Engineer: Which surface of the target does this nanobody cover?

Analyst: Mostly a stretch of strands, with hydrophobic side chains next to charged ones, on a ZP domain-containing protein from a Lachnospiraceae bacterium. Every structure and outcome here is a computed prediction, not a measurement.

Engineer: The target sequence is MGAIRERDNRIDVICQHNRDRTIMPIKIRLTDEYGELQTYMILAYKDLSGQKDYTLPNGILVRGHIRTFECRISVFGTERLIRIAYNADDNIWRIVGV

The starting binder is QVQLVESGGGLVQAGGSLKVSCAASGRIGGINAMAWFRQAPGKEREFVSGIKRDGSTLYADSVKGRFTISRDNTKNTVSLQMDSLKPEDTAVYYCAASTWVLYVPLSQDRYDYWGQGTQVTVSS

Co-folded model of the target and the binder:
Amino acid sequence: MGAIRERDNRIDVICQHNRDRTIMPIKIRLTDEYGELQTYMILAYKDLSGQKDYTLPNGILVRGHIRTFECRISVFGTERLIRIAYNADDNIWRIVGV
Amino acid sequence: QVQLVESGGGLVQAGGSLKVSCAASGRIGGINAMAWFRQAPGKEREFVSGIKRDGSTLYADSVKGRFTISRDNTKNTVSLQMDSLKPEDTAVYYCAASTWVLYVPLSQDRYDYWGQGTQVTVSS
């Protein structure tokens, strides 16, 4: 299984940027396995963001300005676990794991 | 790694008041929500009240206006003030904590840590 490609894994996210500089992801929109654009509610999340740069097992460097979240989403009533990341330099959200 | 210890349960007459407290210890920095659940004999455990890290609160409809949840961030203690108690409030009250940021805090499945419970008995 190869690394997630940047242009293949971009998603839309509705989120709240708090004045204390934390970020709360609320909804995601992505293209499903059938090519259809779908919106999913986030039921719960964990903020996995580190305060230091670190390298994932697949060799990807995560900089301290990258915000990473593990999310439980509702997919037609079924709960799924995904990992998403926000890059503050370009304001792009990506799926970075399932 | 997180321990939750309830206290303050007991016997009280209907119409009375009681305060239960929950002290959290251990690796508590990752806790984003705390809640009270209760379980009466022969019934499923049900959500009573919750408080998130940001201070926002939620109450089950059956306790709104009678119960008040509060938290002391410096002592890592969550309390439930229970006023106007009814016999149907009789239950074991459990403290629970979650490492998830919860948008809907009602489901017990989202809580990672649980206390042993404290008995609240409301007599007629």

Numbering is sequential along each chain, with no antibody scheme. What makes contact?

Analyst: The binder's CDR3 loop. Its Thr99 hydrogen-bonds to target Lys46, Val101 and Tyr103 pair with the target's backbone, Trp100 lies across the strands, and Arg110 reaches target Glu79.

Engineer: The first round combines L102Y and R110Y. Leu102 grazes target Leu43 and Ala44; Arg110 salt-bridges Glu79 but sits near the target's positive Arg72. Does the variant hold on more tightly?

Analyst: Seemingly not; its predicted grip stays similar, so the starting binder remains the working design. Tyr102 still only grazes, while Tyr110 packs against Ala44 and Arg72 and hydrogen-bonds to Glu79, perhaps offsetting the lost bridge.

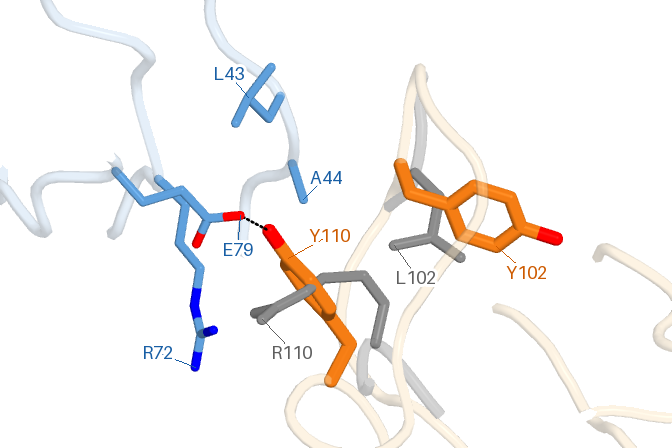
R110Y and L102Y near target Leu43, Ala44, Arg72 and Glu79, with old side chains gray, new ones orange and target residues blue. Here and below, any dashes link polar atoms that lie close in one sampled model; a bond that most other predictions lack is treated as absent in the text.

Engineer: Val101 pairs with and rests on target Tyr45. Tyr103 covers the target's hydrophobic patch of Met24, Pro25, Ile26, Ile42, Leu43 and Tyr45. Would V101Y with Y103F make a poorer binder?

Analyst: No, about as good in the prediction, and neither is kept. Tyr101 adds Met24, while Phe103, lacking a hydroxyl, loses the hydrogen bond to Pro25's backbone. Backbone pairing survives, which may matter more.

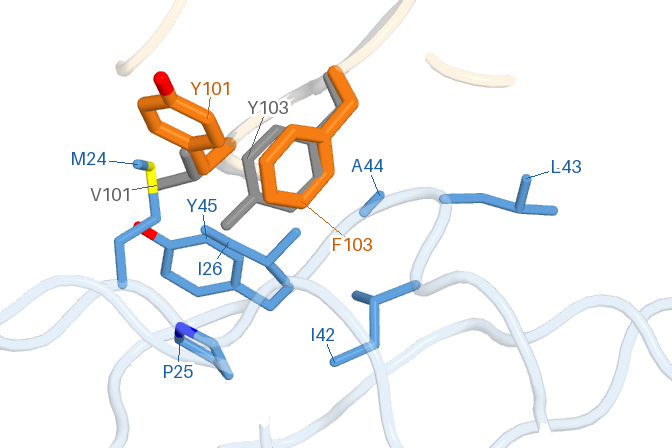
Y103F and V101Y beside target Met24, Pro25, Leu43 and Tyr45.

Engineer: Does Y103E, at that same patch, bind more tightly than the working design?

Analyst: No; predicted binding is far weaker, with no reliable placement on the target. Burying a carboxylate among hydrophobic side chains probably costs too much.

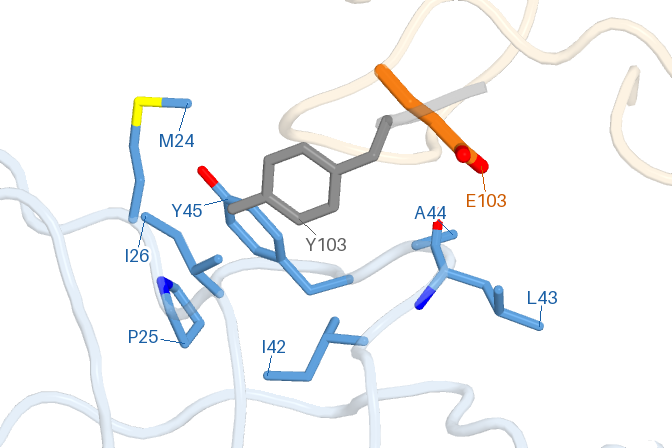
Y103E laid onto the earlier design's pose, near target Met24, Ile42 and Leu43.

Engineer: How would you classify Y103W, which puts a larger ring there?

Analyst: Predicted binding is unchanged, so tyrosine stays. Tryptophan covers the same residues and also bonds to Pro25's backbone; its extra bulk apparently adds nothing.

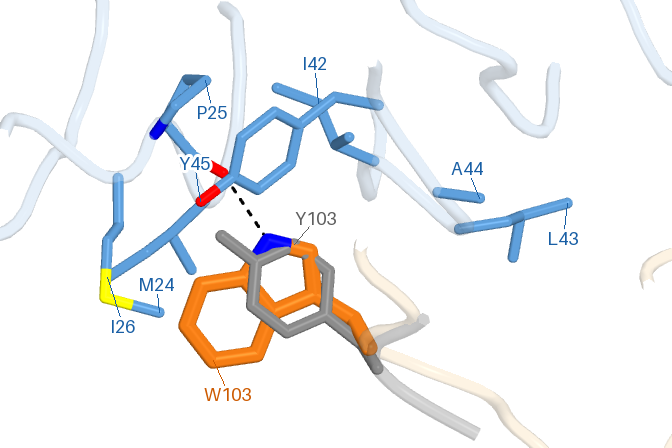
Y103W against target Met24, Pro25, Ile26 and Leu43.

Engineer: Binder Ser107 has no lasting contact. Does S107R tighten the hold?

Analyst: Seemingly yes, as modelled, and it joins the working design. The long, positive side chain forms a salt bridge with target Glu79, the likely source of the gain.

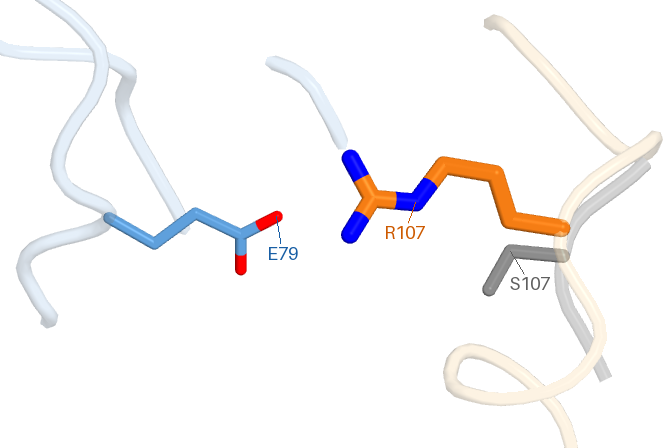
S107R with target Glu79.

Engineer: Binder Arg110 also bridges to Glu79. Suppose R110L were present. Would the binder be poorer?

Analyst: No, it is predicted to be better, and leucine is kept. It packs against target Ala44 and Arg72. Binder Val104 now meets target Leu43, and binder Asp109 gains a backbone hydrogen bond to Arg72. With Arg107 serving Glu79, removing a positive charge near Arg72 plausibly lets the loop settle.

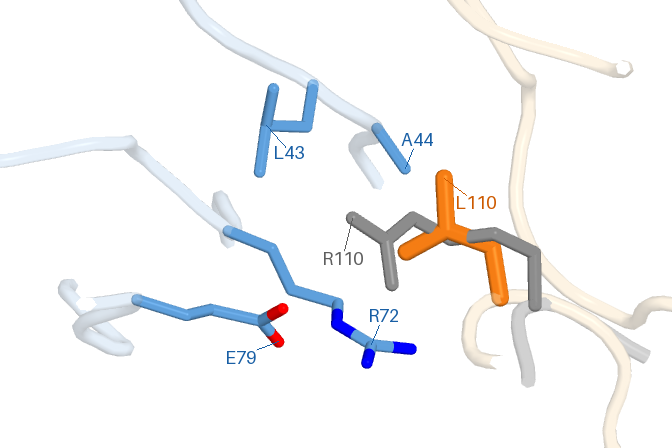
R110L among target Leu43, Ala44, Arg72 and Glu79.

Engineer: Next come W100R and R107T. Trp100 spans target Ala44, Tyr45, Lys46, Glu70, Arg72 and Leu81, and Arg107 bridges to Glu79. Is binding tighter?

Analyst: No; computed binding is far weaker. Arg100 bridges to target Glu70 but covers less surface and brings positive charge near Arg72. Thr107 hydrogen-bonds to Glu79, and Asp109 loses its backbone bond. Charge repulsion may contribute, though neither substitution is isolated.

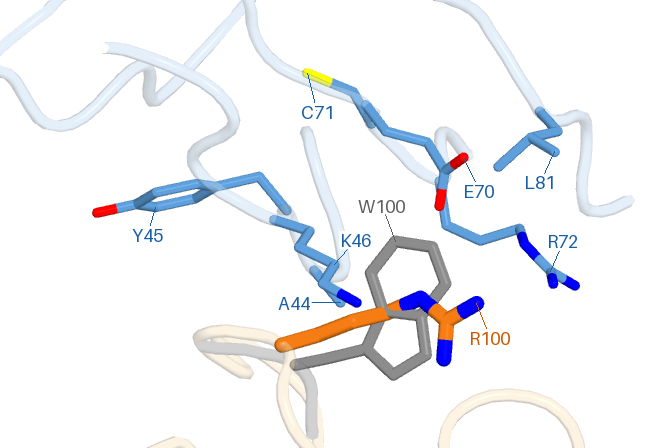
W100R near target Tyr45, Glu70, Arg72 and Leu81.

Engineer: Gly30, in the binder's CDR1, makes no steady contact. What is the effect of G30S?

Analyst: Predicted binding is unchanged, and glycine stays. Serine does not engage the target either.

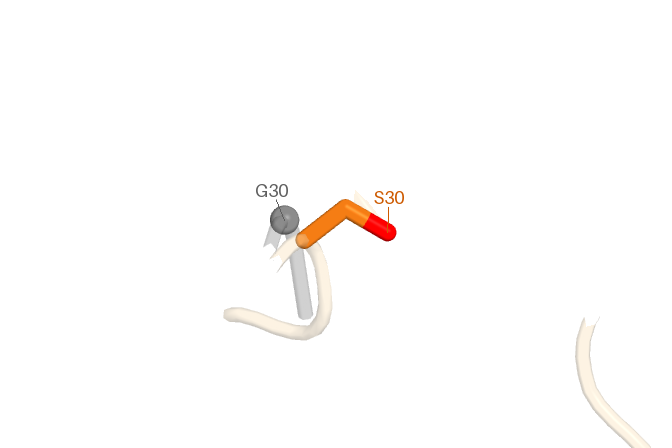
G30S, with no target residue close enough to draw.

Engineer: Leu102 only brushes target Leu43 and Ala44. Does L102K hold on more tightly?

Analyst: Seemingly not; the modelled grip loosens drastically, and no convincing pose emerges. Such slight contacts don't explain that. Since tyrosine was tolerated, the charge may be disturbing the loop.

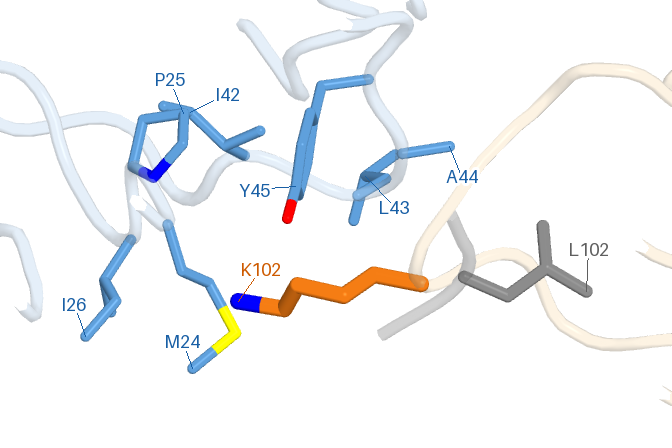
L102K near target Leu43, Ala44 and Tyr45.

Engineer: Take L102P, at that lightly touching position, with D109S. Asp109 makes its backbone bond to Arg72 but lies near the equally negative Glu79. Would the binder be poorer?

Analyst: Yes, poorer in the prediction, so both are dropped. Ser109 hydrogen-bonds to Glu79 but lacks the Arg72 bond. Pro102 still hardly touches, though its rigid backbone could strain the neighboring pairing. Either might be responsible.

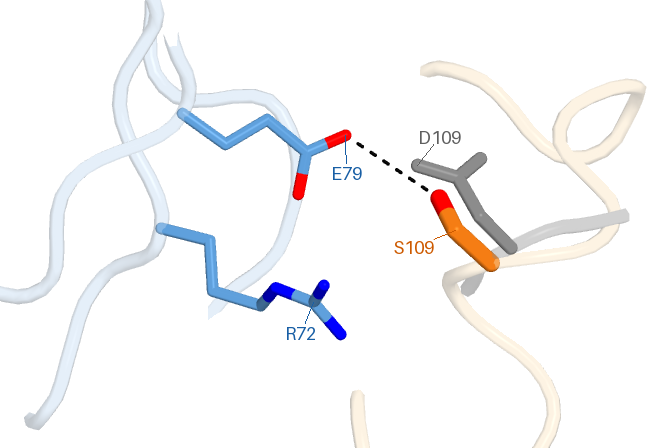
D109S with target Arg72 and Glu79.

Engineer: Leu110 rests on target Ala44 and Arg72. Does L110G bind more tightly than the working design?

Analyst: No, computed binding is essentially unchanged, and leucine stays. Glycine scarcely reaches Arg72, and both Val104's packing and Arg107's bridge disappear. The contacts don't explain this tolerance, but it suggests R110L helped largely by removing arginine.

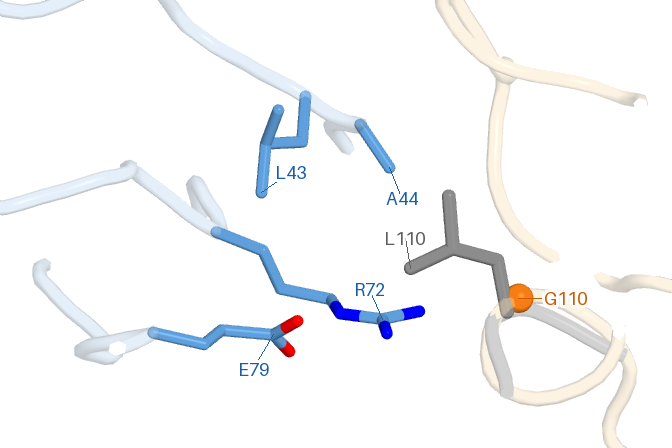
L110G near target Ala44, Arg72 and Glu79.

Engineer: How would you classify Y103I with D109H, replacing the ring on the hydrophobic patch and the acid near Glu79?

Analyst: Unchanged by prediction, and neither is kept. Ile103 gives up Pro25 and Ile26 but retains the rest, including backbone pairing with Leu43. His109 hydrogen-bonds to Glu79, while Arg107 trades its bridge for packing on Leu43. A ring at 103 appears optional.

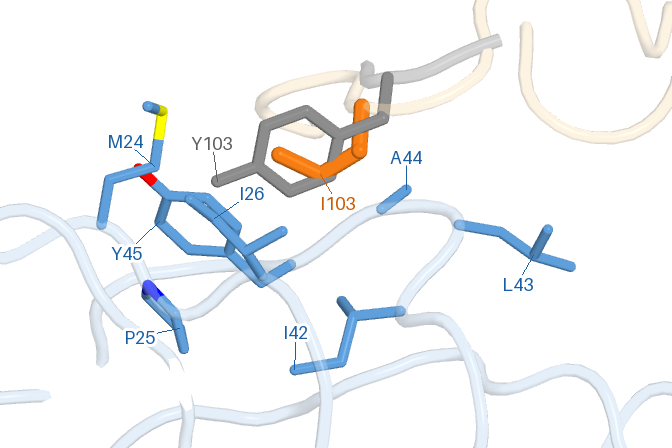
Y103I against target Met24, Ile42, Leu43 and Tyr45.

Engineer: Now W100Q with D109S, changing the broadly packed tryptophan and that same acid. Is the hold tighter?

Analyst: Seemingly not; the predicted grip stays similar, and the working design stands. Gln100 touches only target Ala44 and Lys46, Ser109 bonds to Glu79, and Arg107 gains Leu43. Those gains may mask a loss, or tryptophan may matter less than its footprint suggests.

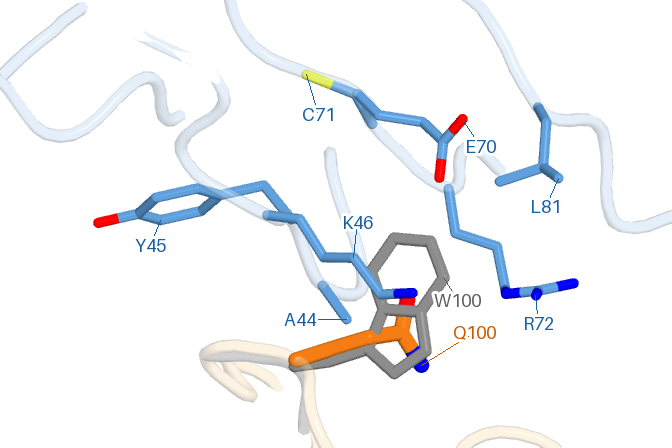
W100Q near target Ala44, Lys46, Glu70 and Arg72.

Engineer: Suppose R107H replaced the arginine bridging to Glu79. Would the binder be poorer?

Analyst: No, it is expected to be about as good, and arginine stays. His107 makes no steady contact, while Trp100 picks up target Cys71. The bridge seems dispensable in this background.

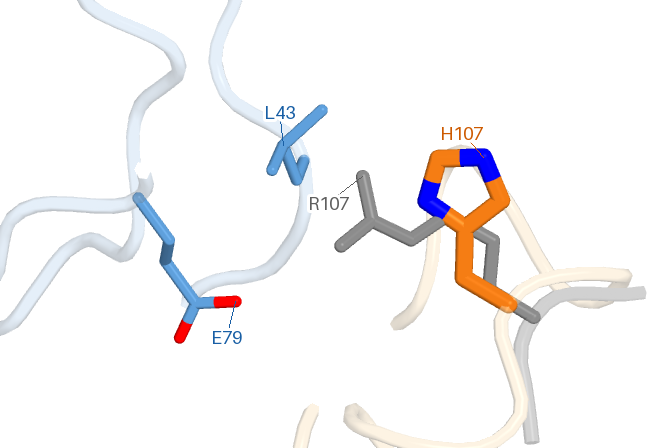
R107H near target Leu43 and Glu79.

Engineer: Consider Y103L with D109S. Tyr103 still covers the hydrophobic patch, and Asp109 still sits between Arg72 and Glu79. Is binding tighter?

Analyst: Yes, it is predicted to be tighter, and both enter the working design. Leu103 packs on Met24, Ile42 and Leu43 and keeps the backbone pairing. Ser109 bonds to Glu79 while preserving the backbone bond to Arg72, and Arg107 adds Leu43. Relieving repulsion between acids plausibly helps, but D109S brought no gain with other partners, so the credit belongs to the pair.

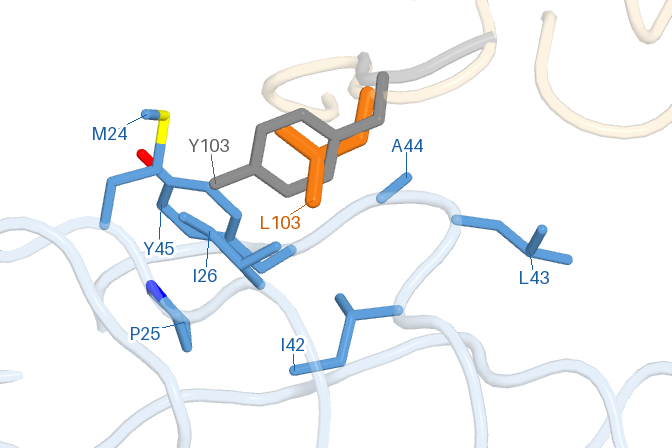
Y103L against target Met24, Ile42 and Leu43.

Engineer: Val101 pairs with target Tyr45, and Leu110 now packs on Leu43, Ala44 and Arg72. How would you classify V101I with L110R?

Analyst: Predicted binding is sharply decreased, so both are dropped. Ile101 keeps valine's contacts, and Leu103 gains Tyr45. Arg110 bridges to Glu79 but crowds Arg72 with like charge, and Ser109 loses its backbone bond. Arginine is the likelier cause, given the earlier R110L result, though it is not isolated here.

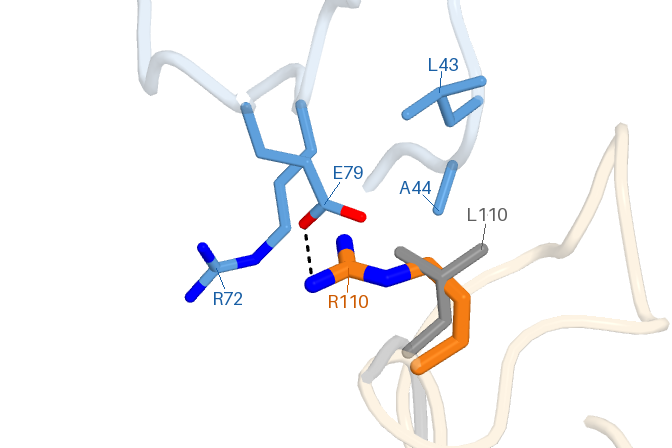
L110R among target Leu43, Ala44, Arg72 and Glu79.

Engineer: Which design is best overall?

Analyst: The one carrying Y103L, S107R, D109S and R110L, with a confidently modelled interface and predicted binding far better than the start's. Its sequence is QVQLVESGGGLVQAGGSLKVSCAASGRIGGINAMAWFRQAPGKEREFVSGIKRDGSTLYADSVKGRFTISRDNTKNTVSLQMDSLKPEDTAVYYCAASTWVLLVPLRQSLYDYWGQGTQVTVSS

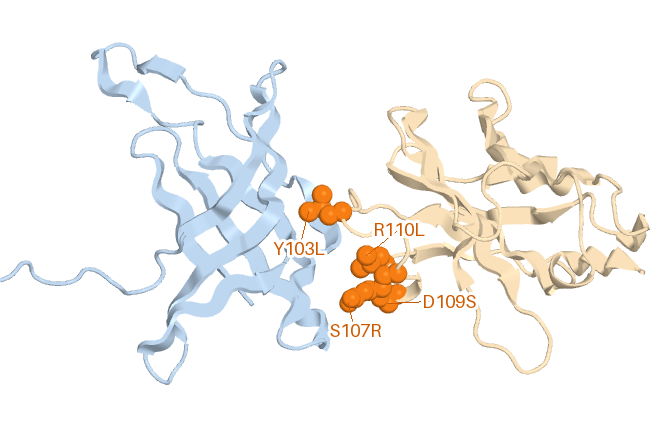
The whole final complex, target pale blue and binder pale orange, with side chains that differ from the start as orange spheres.

Engineer: So what does this target want from a binder?

Analyst: The predictions favor a CDR3 whose backbone pairs with target Tyr45 through position 101 and with Leu43 through 103 and 104. Position 103 suits a hydrophobic side chain, aromatic or aliphatic, against Met24, Ile42 and Leu43. Thr99 bonds to Lys46, and Trp100 gives broad coverage, although glutamine was tolerated alongside D109S.

Around target Glu79 and Arg72, they favor arginine at binder position 107, serine at 109 in combination with Leu103, and an uncharged residue such as leucine at 110. They argue against glutamate at 103, lysine at 102 and arginine at 110, and less certainly against proline at 102 and arginine at 100. A salt bridge appears to be a poor bargain when it also places positive charge beside Arg72.